A tryptophan on a strand, beside a helix rich in acidic side chains, was the landmark of this binding site. It belonged to our target, a DUF3037 domain-containing protein, and facing it was a nanobody.

The target: MTAVTPRLSYQYVVLRCVPRVDREEFVNVGVVLYCEATGFLQGAWHVDRERLRAFAPGLDLDQVCDALEFVEGVCAGDERAGAVAGQPLGQRFGFLKAPRSTVLQPGPVHGGLTRDPARQLERLVEQLVS

The starting nanobody: QVQLQESGGGLVQPGSSLRLSCAASGFTFEFFSMHWVRQAPGKGPEWVSIINWRGTYTNYATSVKGRFSISRDNPSKTLYLQMNSLRPEDSAVYYCARGPGFVAPTGPGLEYLQYRGQGTQVTVSS

Every structure, and every judgment of whether binding rose, fell or held, came from computation rather than measurement. Numbering ran sequentially along each chain, without an antibody scheme. Each mutant was made from, and compared with, the best design so far, which I'll call the incumbent.

We began in the binder's CDR1 with T28->F and F31->S. T28 had no steady partner, while F31 rested on target H46. The outcome was a large predicted gain in binding. F28 now lay against that histidine and S31 hydrogen-bonded to it, suggesting that the pair made use of both its ring and its polarity. Both mutations were kept.

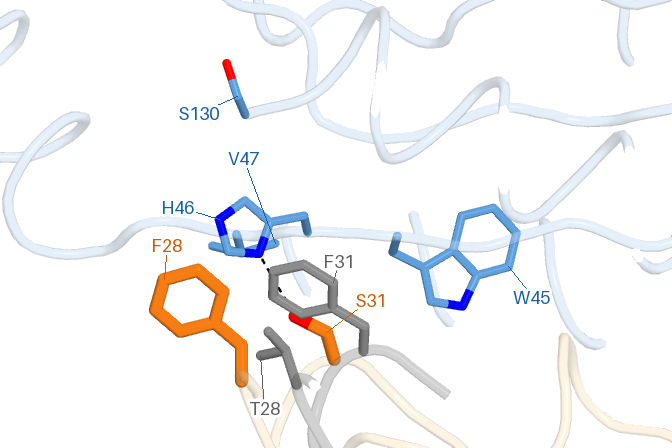
T28->F and F31->S near target W45, H46 and V47, with old side chains gray, new ones orange and target residues blue. Only one of the repeated predictions is pictured each time, with dashes for its possible hydrogen bonds; some don't hold up in repeat predictions, and the text doesn't count them.

Next came G109->Q, at a CDR3 position with no lasting target contact. As modeled, it appeared to impair binding. The glutamine found no partner either, and binder V103 came away from target Q42. Perhaps the loop needed glycine's flexibility.

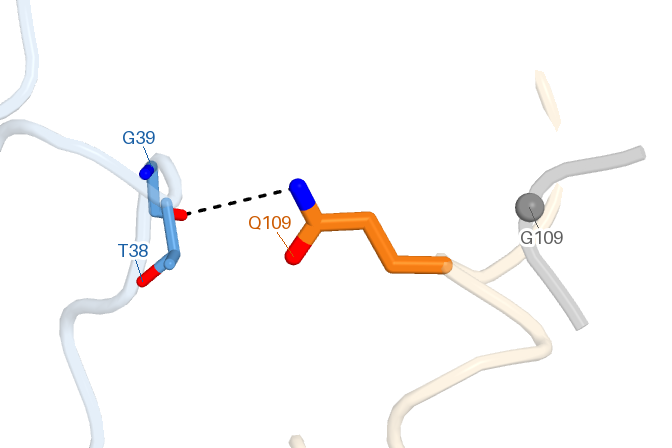
G109->Q near target T38 and G39, with the old binder laid onto the new pose.

S33->P and T56->S changed a CDR1 serine that grazed target E72 and a CDR2 threonine hydrogen-bonded to target E69. Taken together, they were predicted to favor binding, and both were carried forward. S56 kept the bond, P33 made no steady contact, and binder W53 traded target V47 for E72. Proline may have steadied its loop, though neither mutation was tested alone.

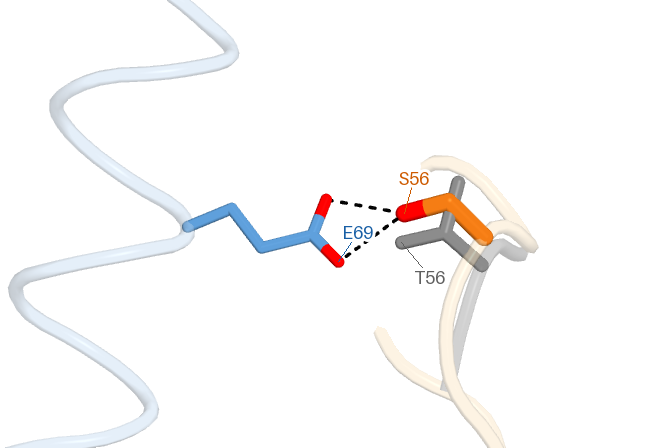
T56->S beside target E69.

Then came Y57->N in CDR2 and G101->Q in CDR3. The tyrosine lay along target D78, E79 and R80, and the glycine's backbone hydrogen-bonded to target Q42. The computed verdict was a loss. Of the tyrosine's partners, N57 retained only R80, while Q101 reached target A44 and W45. The binder shifted and its R54 lost a salt bridge to target E69, so the new contacts apparently did not repay the old.

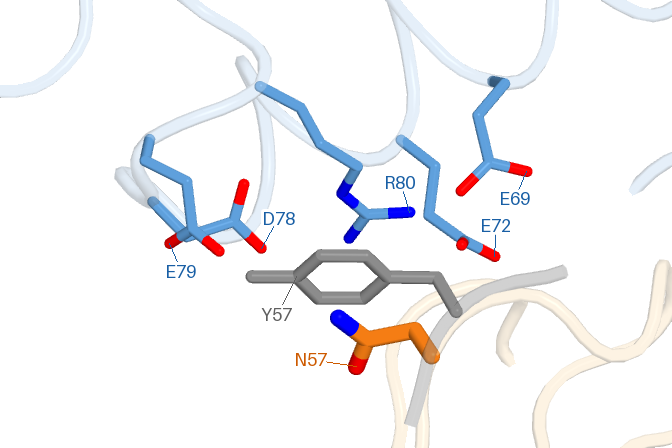
Y57->N near target D78, E79 and R80.

P105->N replaced a CDR3 proline that had no regular partner. This mutant's predicted binding was weaker than the incumbent's. The asparagine found none either, yet the binder moved, and its F28 and S31 left target H46. The proline's rigidity had plausibly shaped the loop.

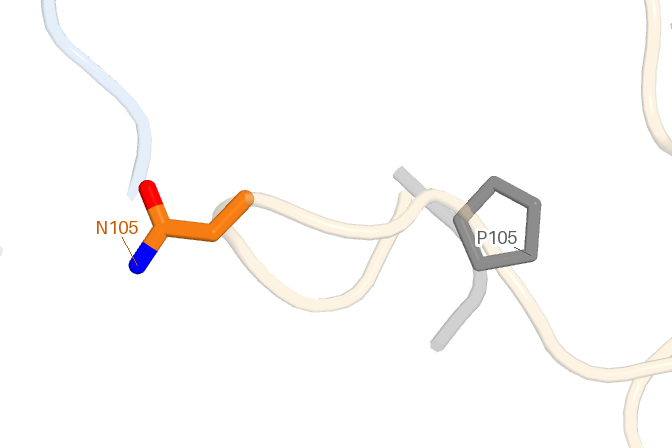
P105->N, with the old binder superimposed on the new pose.

In CDR3, R98->F and G101->R altered an arginine salt-bridged to target E122 and the glycine bonded to target Q42. The outcome was a large loss of predicted binding. The nanobody adopted a different pose, with F98 unengaged and R101 just brushing target W45. Adding an arginine nearby seemingly could not replace the original charge pair.

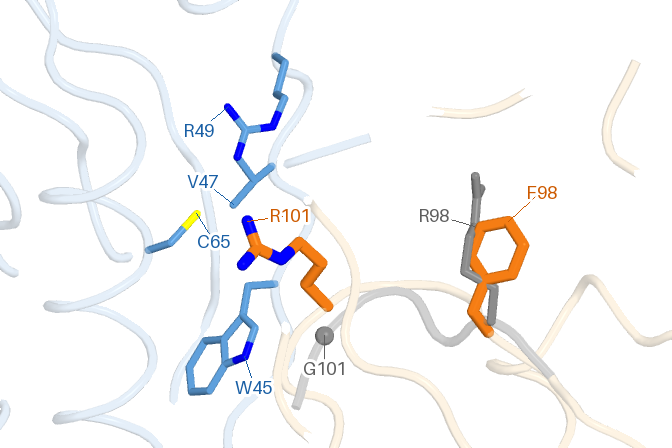
R98->F and G101->R with target W45, V47, R49 and C65, the old binder overlaid on the new pose.

What about N52->K with V103->T? In CDR2, N52 hydrogen-bonded to target E72, and in CDR3, V103 leaned on target Q42. In the model, the pair appeared to impair binding severely. The binder could not be placed reliably, so no contacts explained the result.

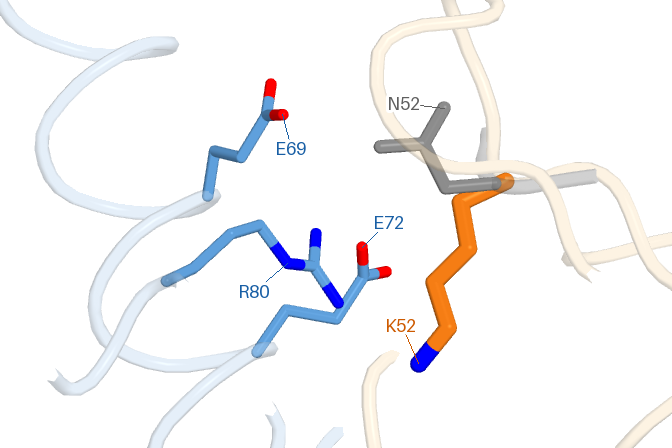
N52->K near target E69, E72 and R80, with the mutant laid onto the earlier pose.

N52->Y and Y57->E changed that same asparagine, along with the tyrosine covering target D78 to R80. Together they were computed to disfavor binding strongly. Again, no trustworthy pose emerged. A ring at 52 might have been too bulky, and a glutamate at 57 might have been repelled by the target's acidic residues.

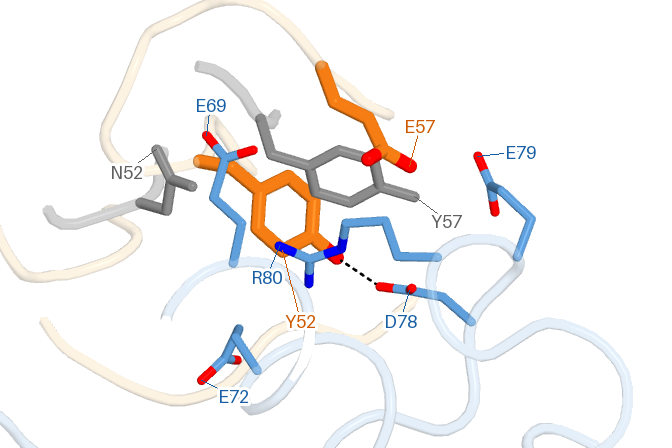
N52->Y and Y57->E near target E72, D78, E79 and R80.

Q114->N shortened a CDR3 side chain that made no steady contact. The verdict was a predicted gain, and this mutant became the incumbent. N114 only skimmed target A118, but binder P100 now met target E122, and binder F102 and A104 met target A76. Some contacts with target Q42 and H46 went, so the benefit probably came indirectly, from the loop resettling.

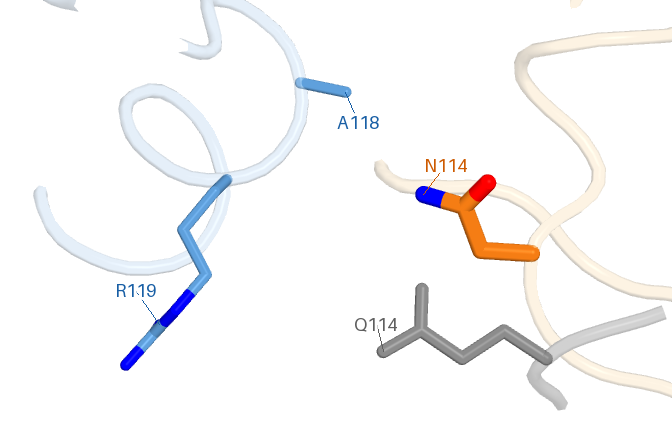
Q114->N beside target A118 and R119.

F28->V and R54->H replaced the ring on target H46 and a CDR2 arginine that lay on target C65 and bridged to D66 and E69. Binding here was predicted to be far weaker than the incumbent's. V28 scarcely reached its partner, and H54 hydrogen-bonded to target E69 but formed neither salt bridge. Lost reach and lost charge could both have mattered.

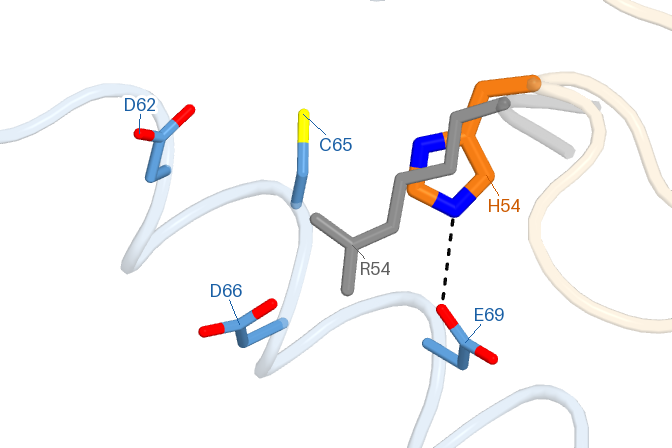
R54->H facing target D62, C65, D66 and E69.

V103->N and Y112->K were both in CDR3, where the valine now only grazed target Q42 and the tyrosine sat against target F40 and A118. The outcome was a steep fall in predicted binding. There was no dependable pose to interpret, although lysine seemed a poor match for that nonpolar patch.

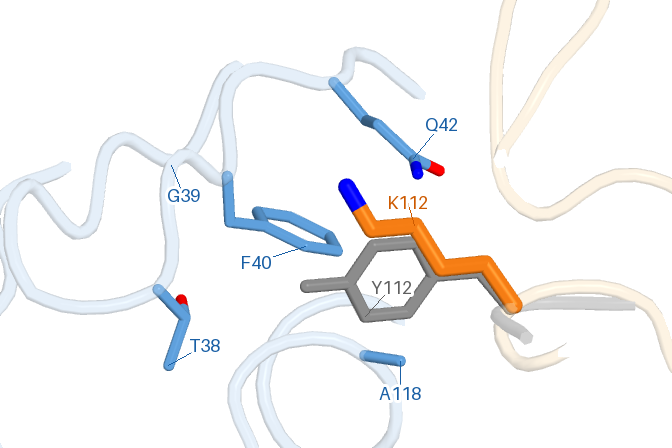
Y112->K near target F40, Q42 and A118, with the mutant placed on the earlier pose.

F28->T and G101->Q changed the ring on target H46 and the glycine lightly touching target Q42, G43 and A44. As modeled, they appeared to weaken binding greatly. Both new residues made only glancing contact, and binder P100 lost target A118 and E122. Threonine was perhaps too small, while glutamine may have crowded CDR3 off the surface.

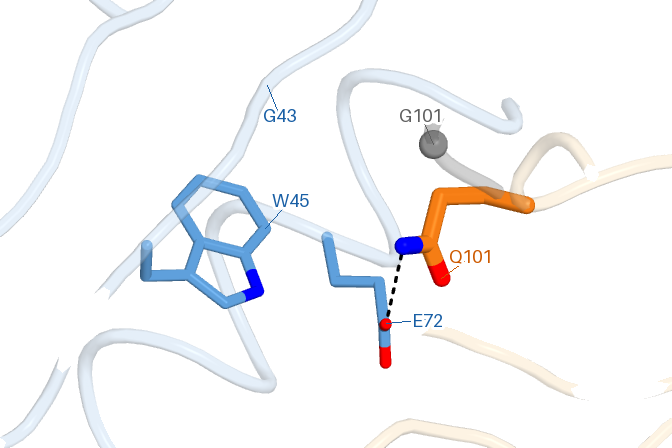
G101->Q near target G43, W45 and E72, with the old binder overlaid on the new pose.

Y112->M and Y115->E replaced the CDR3 tyrosine on target F40 and A118 and another that hydrogen-bonded to target E122. As a pair, they were predicted to disfavor binding. M112 merely brushed the patch, and E115 had no steady partner, plausibly because the two glutamates repelled each other.

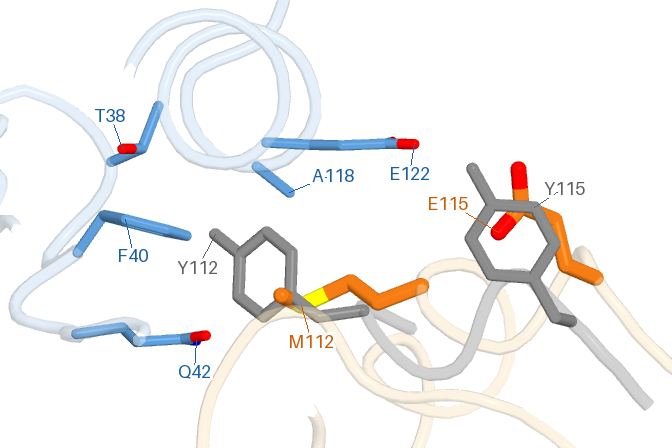
Y112->M and Y115->E near target F40, A118 and E122.

R98->N changed only the arginine paired with target E122. The computed verdict was a large loss. N98 held nothing, the pose shifted, and binder F28, P100 and F102 each lost contacts. This suggested that the arginine's salt bridge helped position the whole nanobody.

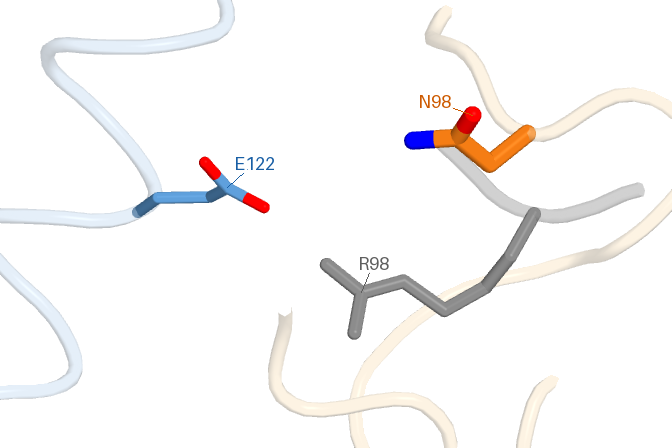
R98->N opposite target E122.

Consider S56->R with F102->M. The serine hydrogen-bonded to target E69, while the CDR3 phenylalanine lay on target E72 and A76 and bonded backbone to backbone with G43. This mutant's modeled binding was far weaker than the incumbent's. R56 gained salt bridges to target D66 and E69, but M102 relocated to target E122 and V125, and binder Y57 lost target E79. The rearrangement apparently outweighed the added charge pairs.

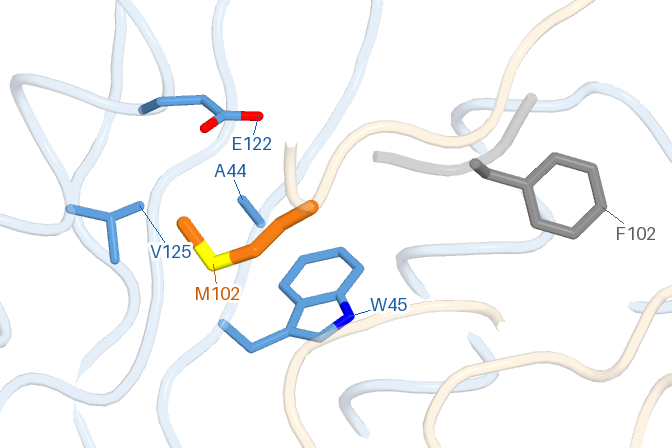
F102->M with target A44, W45, E122 and V125, the old binder laid onto the new pose.

R98->M and Y115->F removed the charge and the hydroxyl that engaged target E122. The outcome was a large predicted loss. M98 still touched the glutamate, F115 did not, and the binder shifted much as it had with R98->N. Nonpolar contact seemed no substitute for polar bonds here.

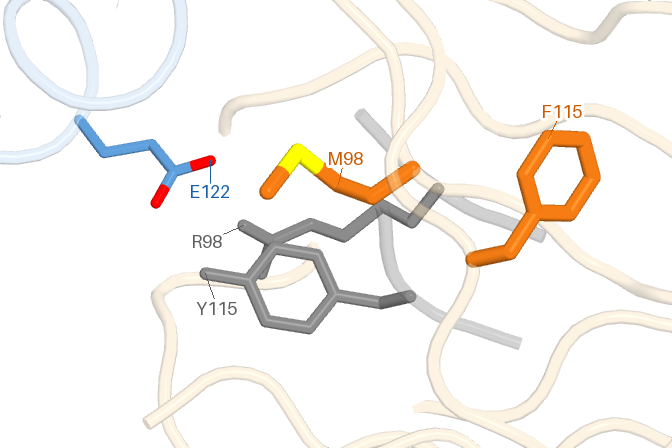
R98->M and Y115->F around target E122.

F28->I and V103->T revisited the ring on target H46 and the valine grazing target Q42. In the model, they appeared to leave binding about the same, so the incumbent stayed. I28 and T103 each rested on those respective partners. Isoleucine apparently supplied enough nonpolar bulk without being aromatic.

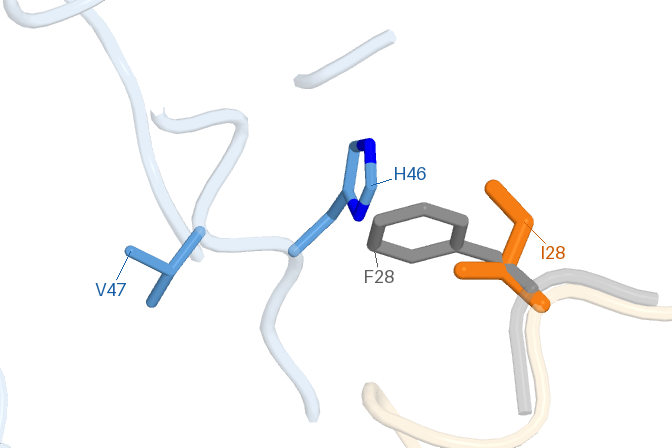
F28->I beside target H46 and V47.

W53->F and S56->D changed a CDR2 tryptophan nestled among target W45, C65, L68 and E72, and the serine bonded to target E69. Together they were predicted to disfavor binding heavily. No reliable placement was found, so I could only guess that the smaller ring filled the space poorly, or that aspartate was repelled by the acidic helix.

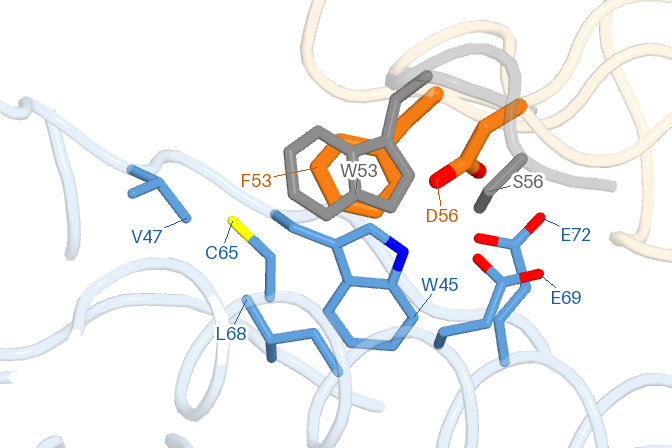
W53->F and S56->D near target W45, C65, L68, E69 and E72.

The best design overall carried T28->F, F31->S, S33->P, T56->S and Q114->N. Its interface was modeled with confidence, and its predicted binding was far better than the starting nanobody's.

Its sequence: QVQLQESGGGLVQPGSSLRLSCAASGFFFESFPMHWVRQAPGKGPEWVSIINWRGSYTNYATSVKGRFSISRDNPSKTLYLQMNSLRPEDSAVYYCARGPGFVAPTGPGLEYLNYRGQGTQVTVSS

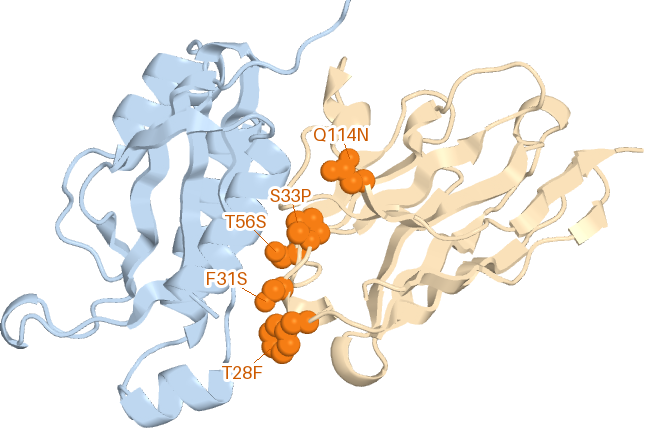
The whole final complex, with the target pale blue, the binder pale orange and side chains that differ from the start as orange spheres.

So what did the predictions favor against this target? Along its acidic helix, they favored positive charge and hydrogen-bond donors from the binder: R54 for target D66 and E69, a small hydroxyl at 56 for E69, and N52 for E72. At target E122 they favored binder R98, the clearest case because it was changed alone, supported by Y115.

They also favored bulky binder side chains for packing: W53 against target W45, phenylalanine or isoleucine at 28 against H46, Y57 against E79 and R80, F102 against E72 and A76, and Y112, alongside P100, against F40 and A118. Most of that evidence came from paired mutations, which left individual contributions uncertain.

The things to avoid, by these predictions, were acidic residues facing the target's own, large side chains at binder 52 or 101, and the loss of either arginine. Binder P105 and G109 were also better left alone, since even without steady contacts they seemed to help CDR3 fit the target.